Target, the bacillithiol system redox-active protein YtxJ from Crocinitomicaceae (possibly one domain of it): MGLFSYGKSNSKKLDWIEISSIEELDQAIEKSMDEPSIFFKHSTRCSISSMALNRFESDWGEDCQGNLYFIDLIKNRDVSNALADKANVHHQSPQVIVLKSKERVFNASHSAISATEIFEKIN

Starting nanobody: QVQLQESGGGLVQPGGSLRLSCAASGSISSIVNMGWYRQAPGKQREPVAISFSDGSIEYAEPVKGRFTISRDNAQNKVYLQMNSLKPEDTAVYYCWLHDIEIDDESWGQGTQVTVSS

Modelled complex:
């Protein structure tokens, strides 16, 4: 299914942990030693980013493990750039990056963002 | 300050073809997404086709196989080839640009496409 298939679906609020500083980013990376850290980079000014977020939230299962981190690309561009550098991935918007034990195990942008694929990578 | 200029809309019979063009000018970052949205009477504006900066392309389900997006990065142009047009494709088509470096959207004024006998 393409990204546009979920643009109007009901989404549910997940327990997002907002990252707003480099220190908080480093803490979230360190936490990936205990359980997966899933970083969702979202733009509040982009309709594509909103569609990707809605689909992710609709597809994220209650049995999925890991800490969900949210990075606001408008407010916290420095955090977004630091994550791109630390994870060795080119910035995209929207983008998901998944770390396990500080190593990148998955990244995707736009329509490739899939809660199902992330679930497979962390379980 | 990005300006988007659409052209190529018009009236066409069902089964016909149109090619939309959009030129972007102004202060454009090196990394942008470009594409087309449409708004039919009484409906919300919806994405039709998007060419992402990483080379990936996404189409709305109703237009897959009939519409083709392409872009010319050197000239900052994006095109939409619309084949096998149906009355339900009737809408104002808007050029769209998303500058991912500043994370801002820009919109054209729109071009009318009417598919009718």
């Amino acid at each position: 299914m393409g990204l546009f298939s979920y643009g109007k679906s009901n989404s549910k609020k997940l327990d997002w942990i907002e990252i707003s500083s480099i220190e908080e980013l480093d803490q979230a990376i360190e936490k990936s030693m205990d359980e997966p850290s899933i970083f969702f980079k979202h733009s509040t000014r982009c309709s594509i980013s909103s569609m990707a977020l809605n689909r992710f939230e609709s597809d994220w299962g209650e049995d999925c493990q890991g800490n969900l981190y949210f990075i606001d690309l408008i407010k916290n561009r420095d955090v977004s750039n630091a994550l791109a550098d630390k994870a060795n991935v080119h910035h995209q918007s929207p983008q998901v990056i998944v770390l396990k034990s500080k190593e990148r195990v998955f990244n995707a942008s736009h329509s490739a963002i899939s809660a199902t694929e992330i679930f497979e990578k962390i379980n | 300050q990005v300006q988007l200029q659409e052209s190529g809309g018009g009236l066409v019979q069902p089964g016909g073809s149109l090619r939309l063009s959009c030129a972007a000018s102004g202060s454009i970052s090196s990394i942008v997404n470009m594409g087309w949205y449409r708004q039919a009477p009484g409906k919300q504006r919806e994405p039709v086709a998007i060419s992402f900066s990483d080379g990936s392309i996404e189409y709305a389900e109703p237009v897959k196989g009939r519409f083709t997006i392409s872009r010319d990065n050197a000239q900052n142009k994006v095109y939409l080839q619309m084949n096998s047009l149906k009355p339900e494709d009737t809408a104002v088509y808007y050029c769209w640009l998303h500058d991912i470096e500043i994370d801002d959207e820009s919109w054209g004024q729109g071009t009318q496409v009417t598919v009718s006998s």

The site combined the target's Leu3 and Phe4, the Ser43 to Cys46 loop, helical Ser47, Ile48 and Met51, and patches around Leu73, Ser93 and His110. The binder's framework and CDR2 covered Phe4 and Ile48, while CDR3 lay against Ser43, Cys46 and Ser93. Numbering is sequential along each chain and follows no antibody scheme. All structures and binding effects were computed rather than measured, and may be mistaken. Mutations are always in the binder, and each candidate was compared with its parent sequence, the best design up to then.

Our model suggested that His98 to Met with Asp103 to Tyr hindered recognition of the target. In CDR3, His98 had rested on the target's Cys46, and Asp103 had hydrogen bonded to Ser43 and Ser93. The candidate could not be placed reliably, so its new contacts were unknown, though a bulky ring may suit that polar spot poorly.

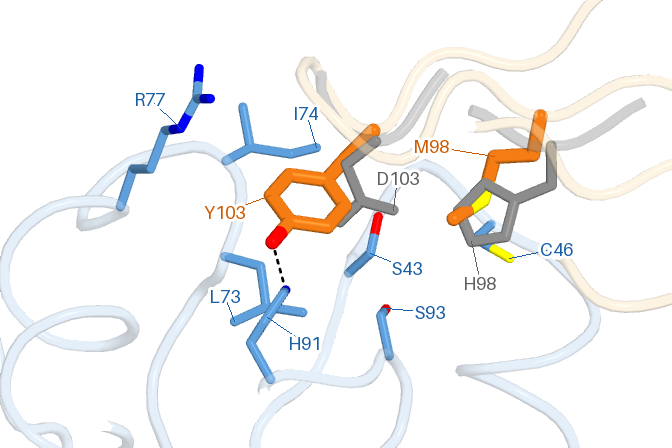
Asp103 to Tyr and His98 to Met near Ser43, Cys46 and Ser93, with old side chains gray, new ones orange and target residues blue. Only one of the repeated predictions is pictured each time, with dashes for its possible hydrogen bonds; a bond that most other predictions lack is treated as absent in the text.

For Ile100 to Leu with Asp103 to Ala, predicted binding was weaker than the parent's. Ile100 had leaned on the target's Ser93. No dependable pose emerged, but alanine could not have kept the aspartate's side-chain hydrogen bonds.

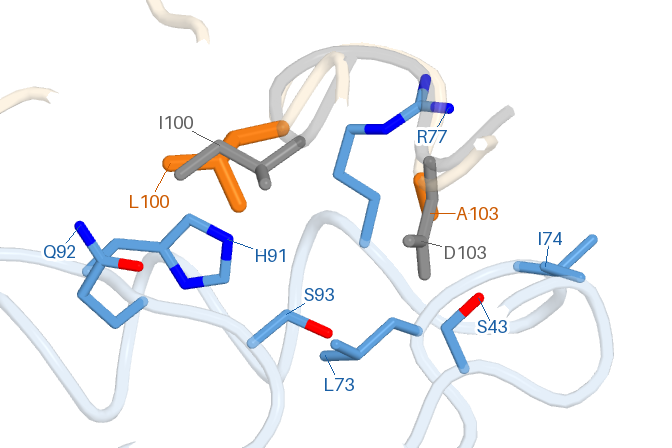
Asp103 to Ala and Ile100 to Leu near Ser43, Gln92 and Ser93.

The candidate with Phe52 to Leu, Ile100 to Pro and Asp103 to Met performed worse than the parent in the model. It removed a CDR2 ring from the target's Ile48 and His110, constrained the CDR3 backbone and again lost the carboxylate. With the pose uncertain, no single cause could be assigned.

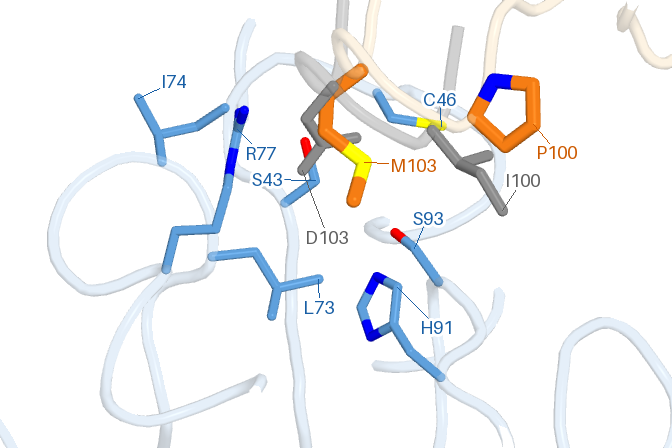
Asp103 to Met and Ile100 to Pro near Ser43, Leu73 and Ser93.

Under Phe52 to Leu, Ser53 to Leu and Asp54 to Tyr, predicted affinity hardly moved. The binder shifted, with Leu52 meeting the target's Gln92 instead of Ile48 and His110, Tyr54 reaching His90, and Leu53 still peripheral. New contacts, including a hydrogen bond from binder Asn33 to Gln92, may have offset those the framework lost with Phe4, Ser47 and Met51. The starting sequence remained the parent.

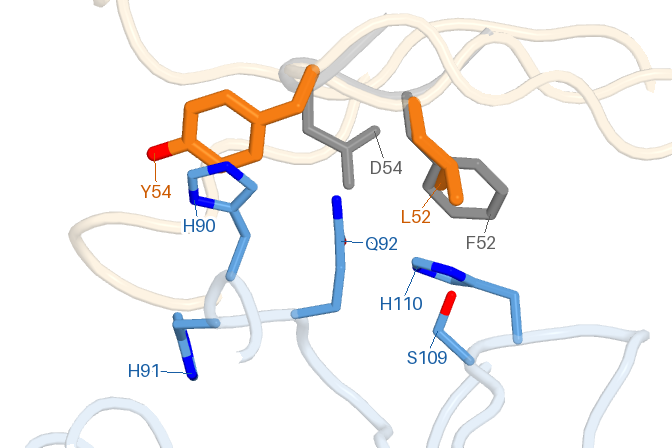
Phe52 to Leu and Asp54 to Tyr near His90, Gln92 and His110, with the old binder laid onto the new pose.

The model indicated that Asn33 to Lys, Phe52 to Tyr and Glu58 to Gly together impaired recognition. Glu58 in CDR2 had hydrogen bonded to the target's Ser111 and Leu3 backbone and lain against Phe4. Glycine has no side chain to do this, although the unresolved pose left the cause open.

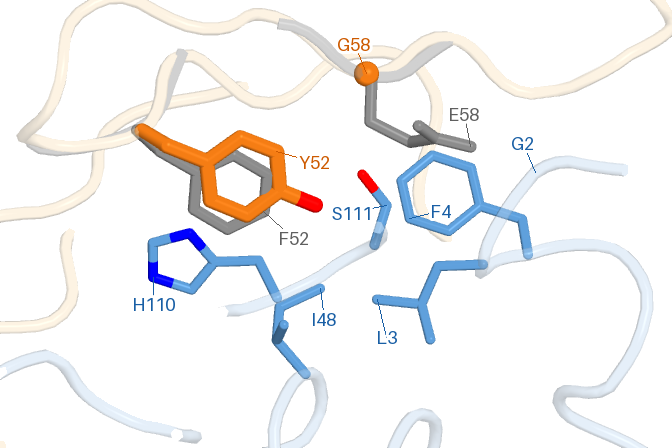
Phe52 to Tyr and Glu58 to Gly near Leu3, Phe4 and His110, overlaid on the parent's pose.

With Ser53 to Pro, His98 to Phe and Glu105 to Tyr, computed binding was weaker than the parent's. Glu105 in CDR3 had hydrogen bonded to both the backbone and side chain of the target's Ser47, a role tyrosine would probably fill poorly. No trustworthy pose was available to check this.

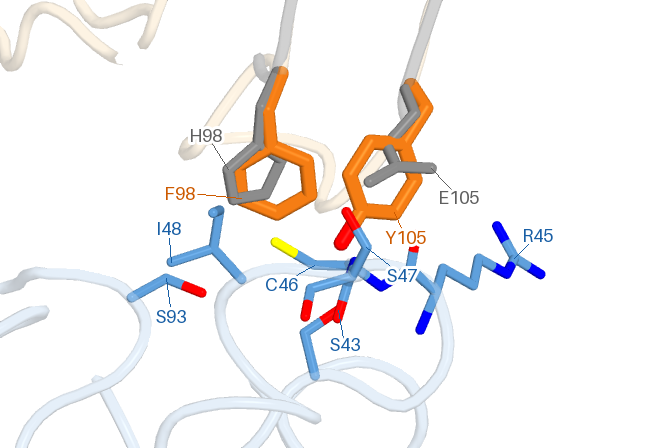
Glu105 to Tyr and His98 to Phe near Arg45, Cys46 and Ser47, overlaid on the parent's pose.

The candidate with His98 to Tyr, Ile102 to Val and Asp103 to Glu was predicted to outperform the parent. Tyr98 kept the contact with the target's Cys46 and added a hydrogen bond to Ser43. The longer Glu103 gave up Ser43 but retained Ser93 and Leu73, gaining a hydrogen bond to His91 and packing against Ile74. Val102 stayed marginal. This wider polar network plausibly outweighed losses elsewhere, between binder Glu58 and Leu3 and between binder Glu105 and Cys46. All three mutations were carried forward.

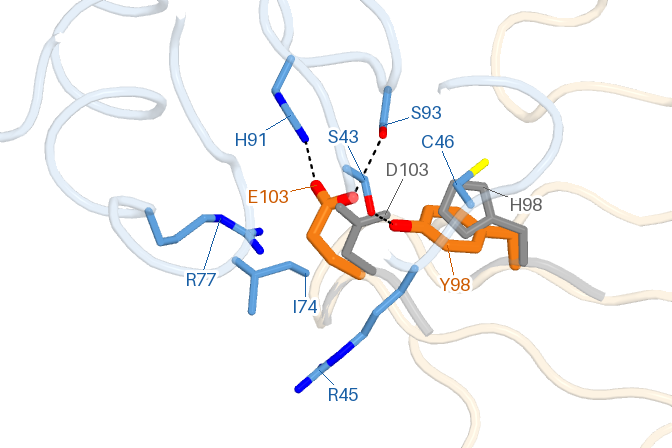
Asp103 to Glu and His98 to Tyr near Ser43, Cys46, His91 and Ser93.

Under Asn33 to Pro and Ile57 to Leu, modelled affinity moved upward. Pro33 in CDR1 only grazed the target's His110, much as asparagine had, and position 57 in CDR2 made no lasting contact either way. The effect may have been indirect, since binder Glu58 recovered its bond to Leu3 and Glu105 settled against Arg45 and Cys46. This became the parent sequence.

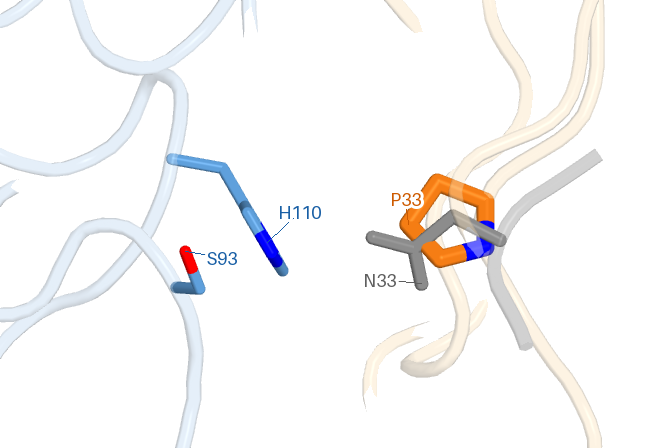
Asn33 to Pro near Ser93 and His110.

Our model suggested that Phe52 to Trp, Tyr59 to Phe and Glu103 to Arg severely hindered recognition. Tyr59 had only brushed the target's Phe4. The candidate's placement was unreliable, but reversing the charge beside the target's His91 and Ser93, or enlarging the ring against Ile48, could each have been costly.

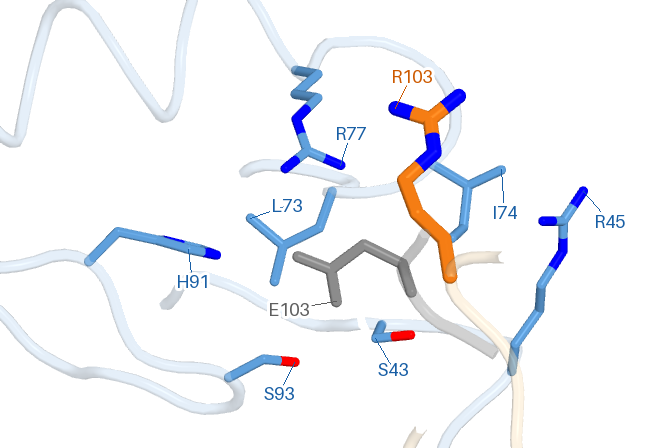
Glu103 to Arg near Arg45, His91 and Ser93, overlaid on the parent's pose.

For Ser56 to Arg alone, predicted binding was much stronger than the parent's. Serine had made no stable contact, whereas the long arginine side chain reached from CDR2 to lie against the target's Ala112. Binder Pro33 also closed onto His110, and Glu103 gained packing with Arg77 and a backbone hydrogen bond to Arg45, while Glu101 lost its backbone bond to Arg77. The extra reach may have seated the whole binder better. Arg56 was kept.

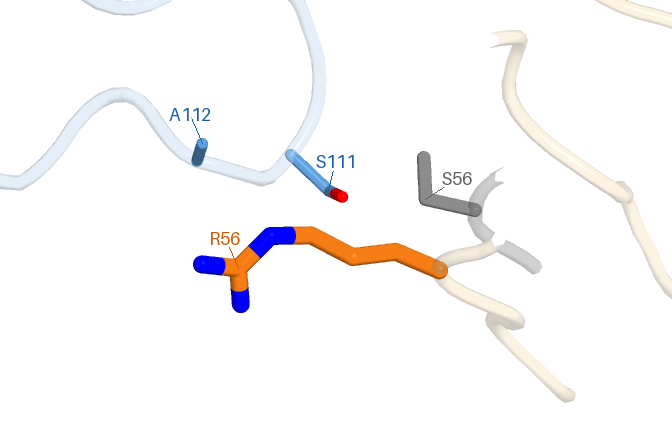
Ser56 to Arg near Ser111 and Ala112.

The candidate with Asp54 to Asn and Trp96 to Tyr was predicted to perform far worse than the parent. Position 54 had no persistent contact before or after. Tyr96 in CDR3 still met the target's Ile48, as did binder Pro33 now, but framework Pro47 lost Met51. The smaller ring may have filled this hydrophobic patch less well, though such modest changes hardly explained the size of the drop.

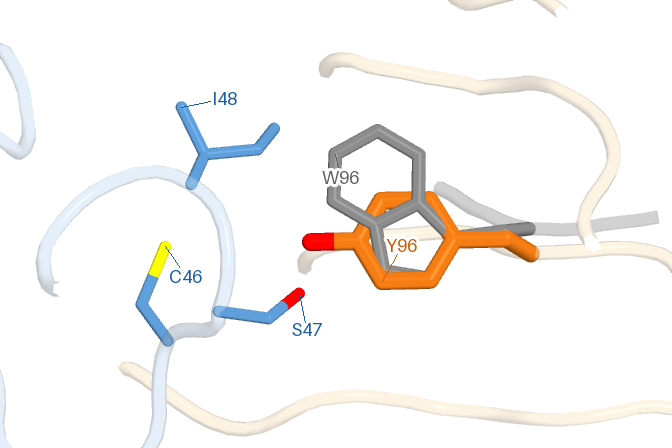
Trp96 to Tyr near Cys46, Ser47 and Ile48.

Under Arg56 to Thr, Tyr98 to His and Ile100 to Leu, computed affinity fell sharply. Thr56 no longer reached the target's Ala112, His98 kept its packing but lost the Ser43 hydrogen bond, and Leu100 moved from His91 and Gln92 to Ser93. Other contacts with His110, Ser111 and Arg45 also lapsed, suggesting that both CDR2 and CDR3 had loosened.

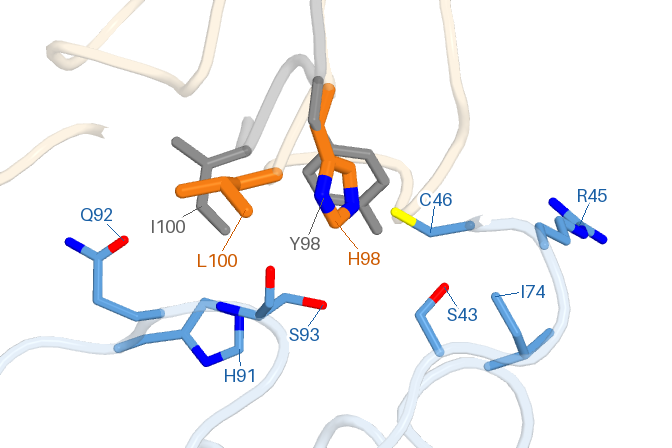
Tyr98 to His and Ile100 to Leu near Ser43, His91, Gln92 and Ser93.

The model indicated that Ser53 to Asn, Tyr98 to Arg and Asp104 to Asn greatly impaired recognition. Asp104 had lain against the target's Arg45, so removing its negative charge while adding a positive one nearby may have been unfavorable. The pose was too uncertain to tell.

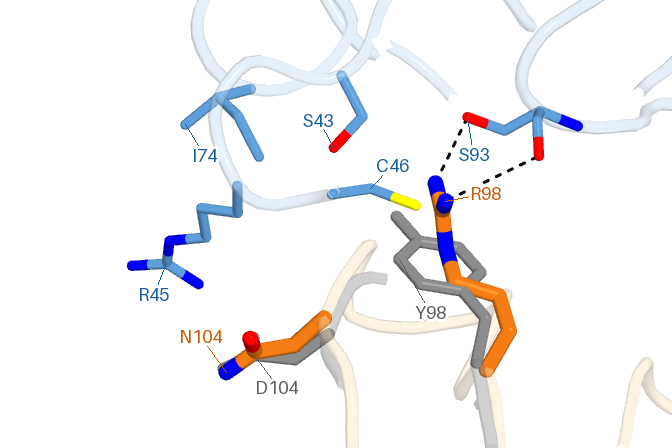
Tyr98 to Arg and Asp104 to Asn near Ser43, Arg45 and Cys46.

With Phe52 to Trp, Arg56 to Tyr and Tyr59 to Arg, predicted binding was much weaker than the parent's. Bulkier rings replaced the side chains that had fitted against the target's Ile48 and His110 to Ala112. Crowding was possible, but no credible pose supported that explanation.

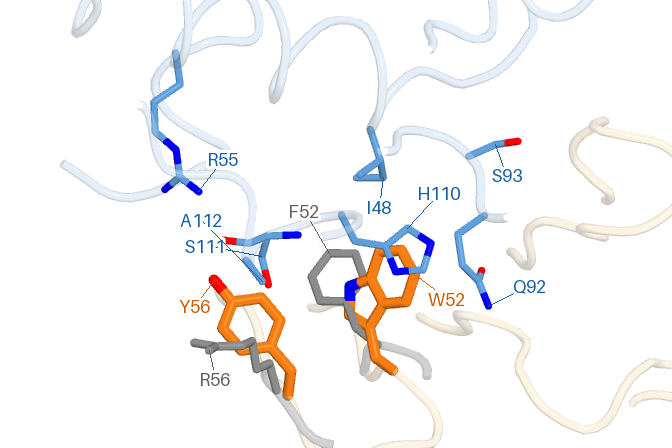
Phe52 to Trp and Arg56 to Tyr near Ile48, His110 and Ala112, overlaid on the parent's pose.

The candidate with Asp54 to Tyr, Glu58 to Arg and Ile100 to Tyr performed far worse than the parent in the model, and could not be positioned with confidence. Arginine probably could not reproduce the glutamate's hydrogen bond to the target's Leu3 backbone, and tyrosine may have been too large beside His91 and Gln92.

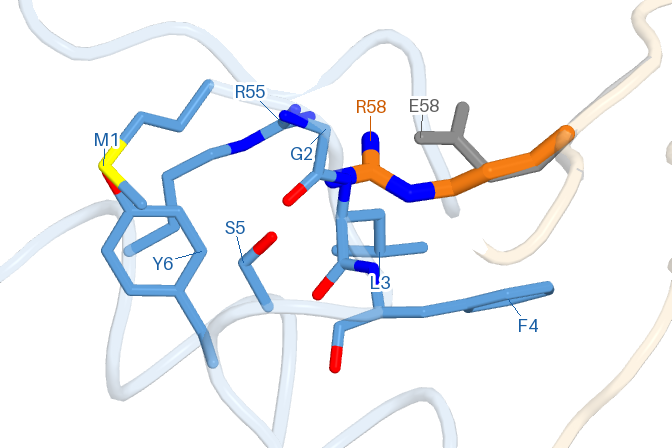
Glu58 to Arg near Gly2, Leu3 and Phe4, overlaid on the parent's pose.

Under Tyr98 to Leu alone, predicted affinity dropped steeply. Leucine still touched the target's Cys46 but lost the Ser43 hydrogen bond and Ser93 packing. Binder Ile100 also lost Gln92, and Glu103 lost Arg45 and Arg77. This isolated the importance of position 98 and suggested that tyrosine's ring and hydroxyl helped hold CDR3 in place.

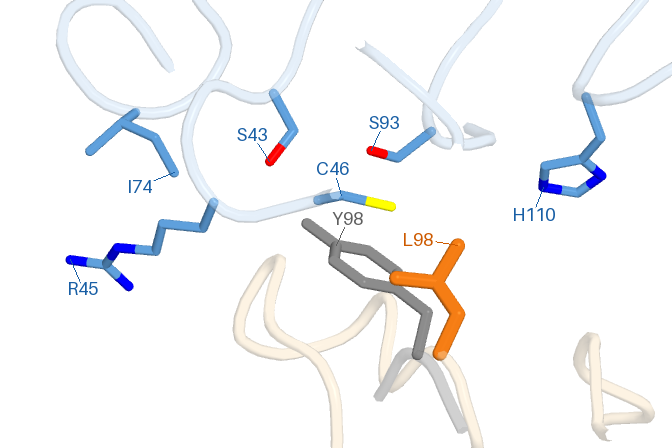
Tyr98 to Leu near Ser43, Cys46 and Ser93.

The best design carried Asn33 to Pro, Ser56 to Arg, Ile57 to Leu, His98 to Tyr, Ile102 to Val and Asp103 to Glu. It had a confidently modelled interface and was predicted to bind far better than the start.

Final sequence: QVQLQESGGGLVQPGGSLRLSCAASGSISSIVPMGWYRQAPGKQREPVAISFSDGRLEYAEPVKGRFTISRDNAQNKVYLQMNSLKPEDTAVYYCWLYDIEVEDESWGQGTQVTVSS

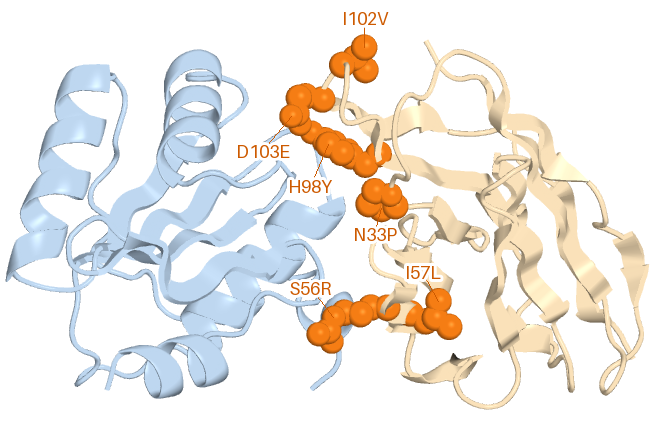
The whole final complex, with the target pale blue, the binder pale orange and side chains that differ from the start as orange spheres.

Against this target, the predictions favored hydrophobic cover for Phe4, Ile48 and Met51, supplied by binder Pro47, Ile50, Phe52 and Trp96, with Pro33 against His110. Around that patch they favored acidic side chains: Glu58 at the target's Leu3 backbone, Glu103 at His91 and Ser93, Asp104 beside Arg45, and Glu105 joining framework Tyr37 at Ser47. The clearest evidence, from single mutations, supported a long arginine at binder position 56 reaching Ala112 and a tyrosine at 98 spanning Ser43, Cys46 and Ser93. The predictions argued against leucine at 98 and, less certainly because the mutations came in groups, against removing or reversing those acidic charges, enlarging Phe52, shrinking Trp96 or replacing Ile100.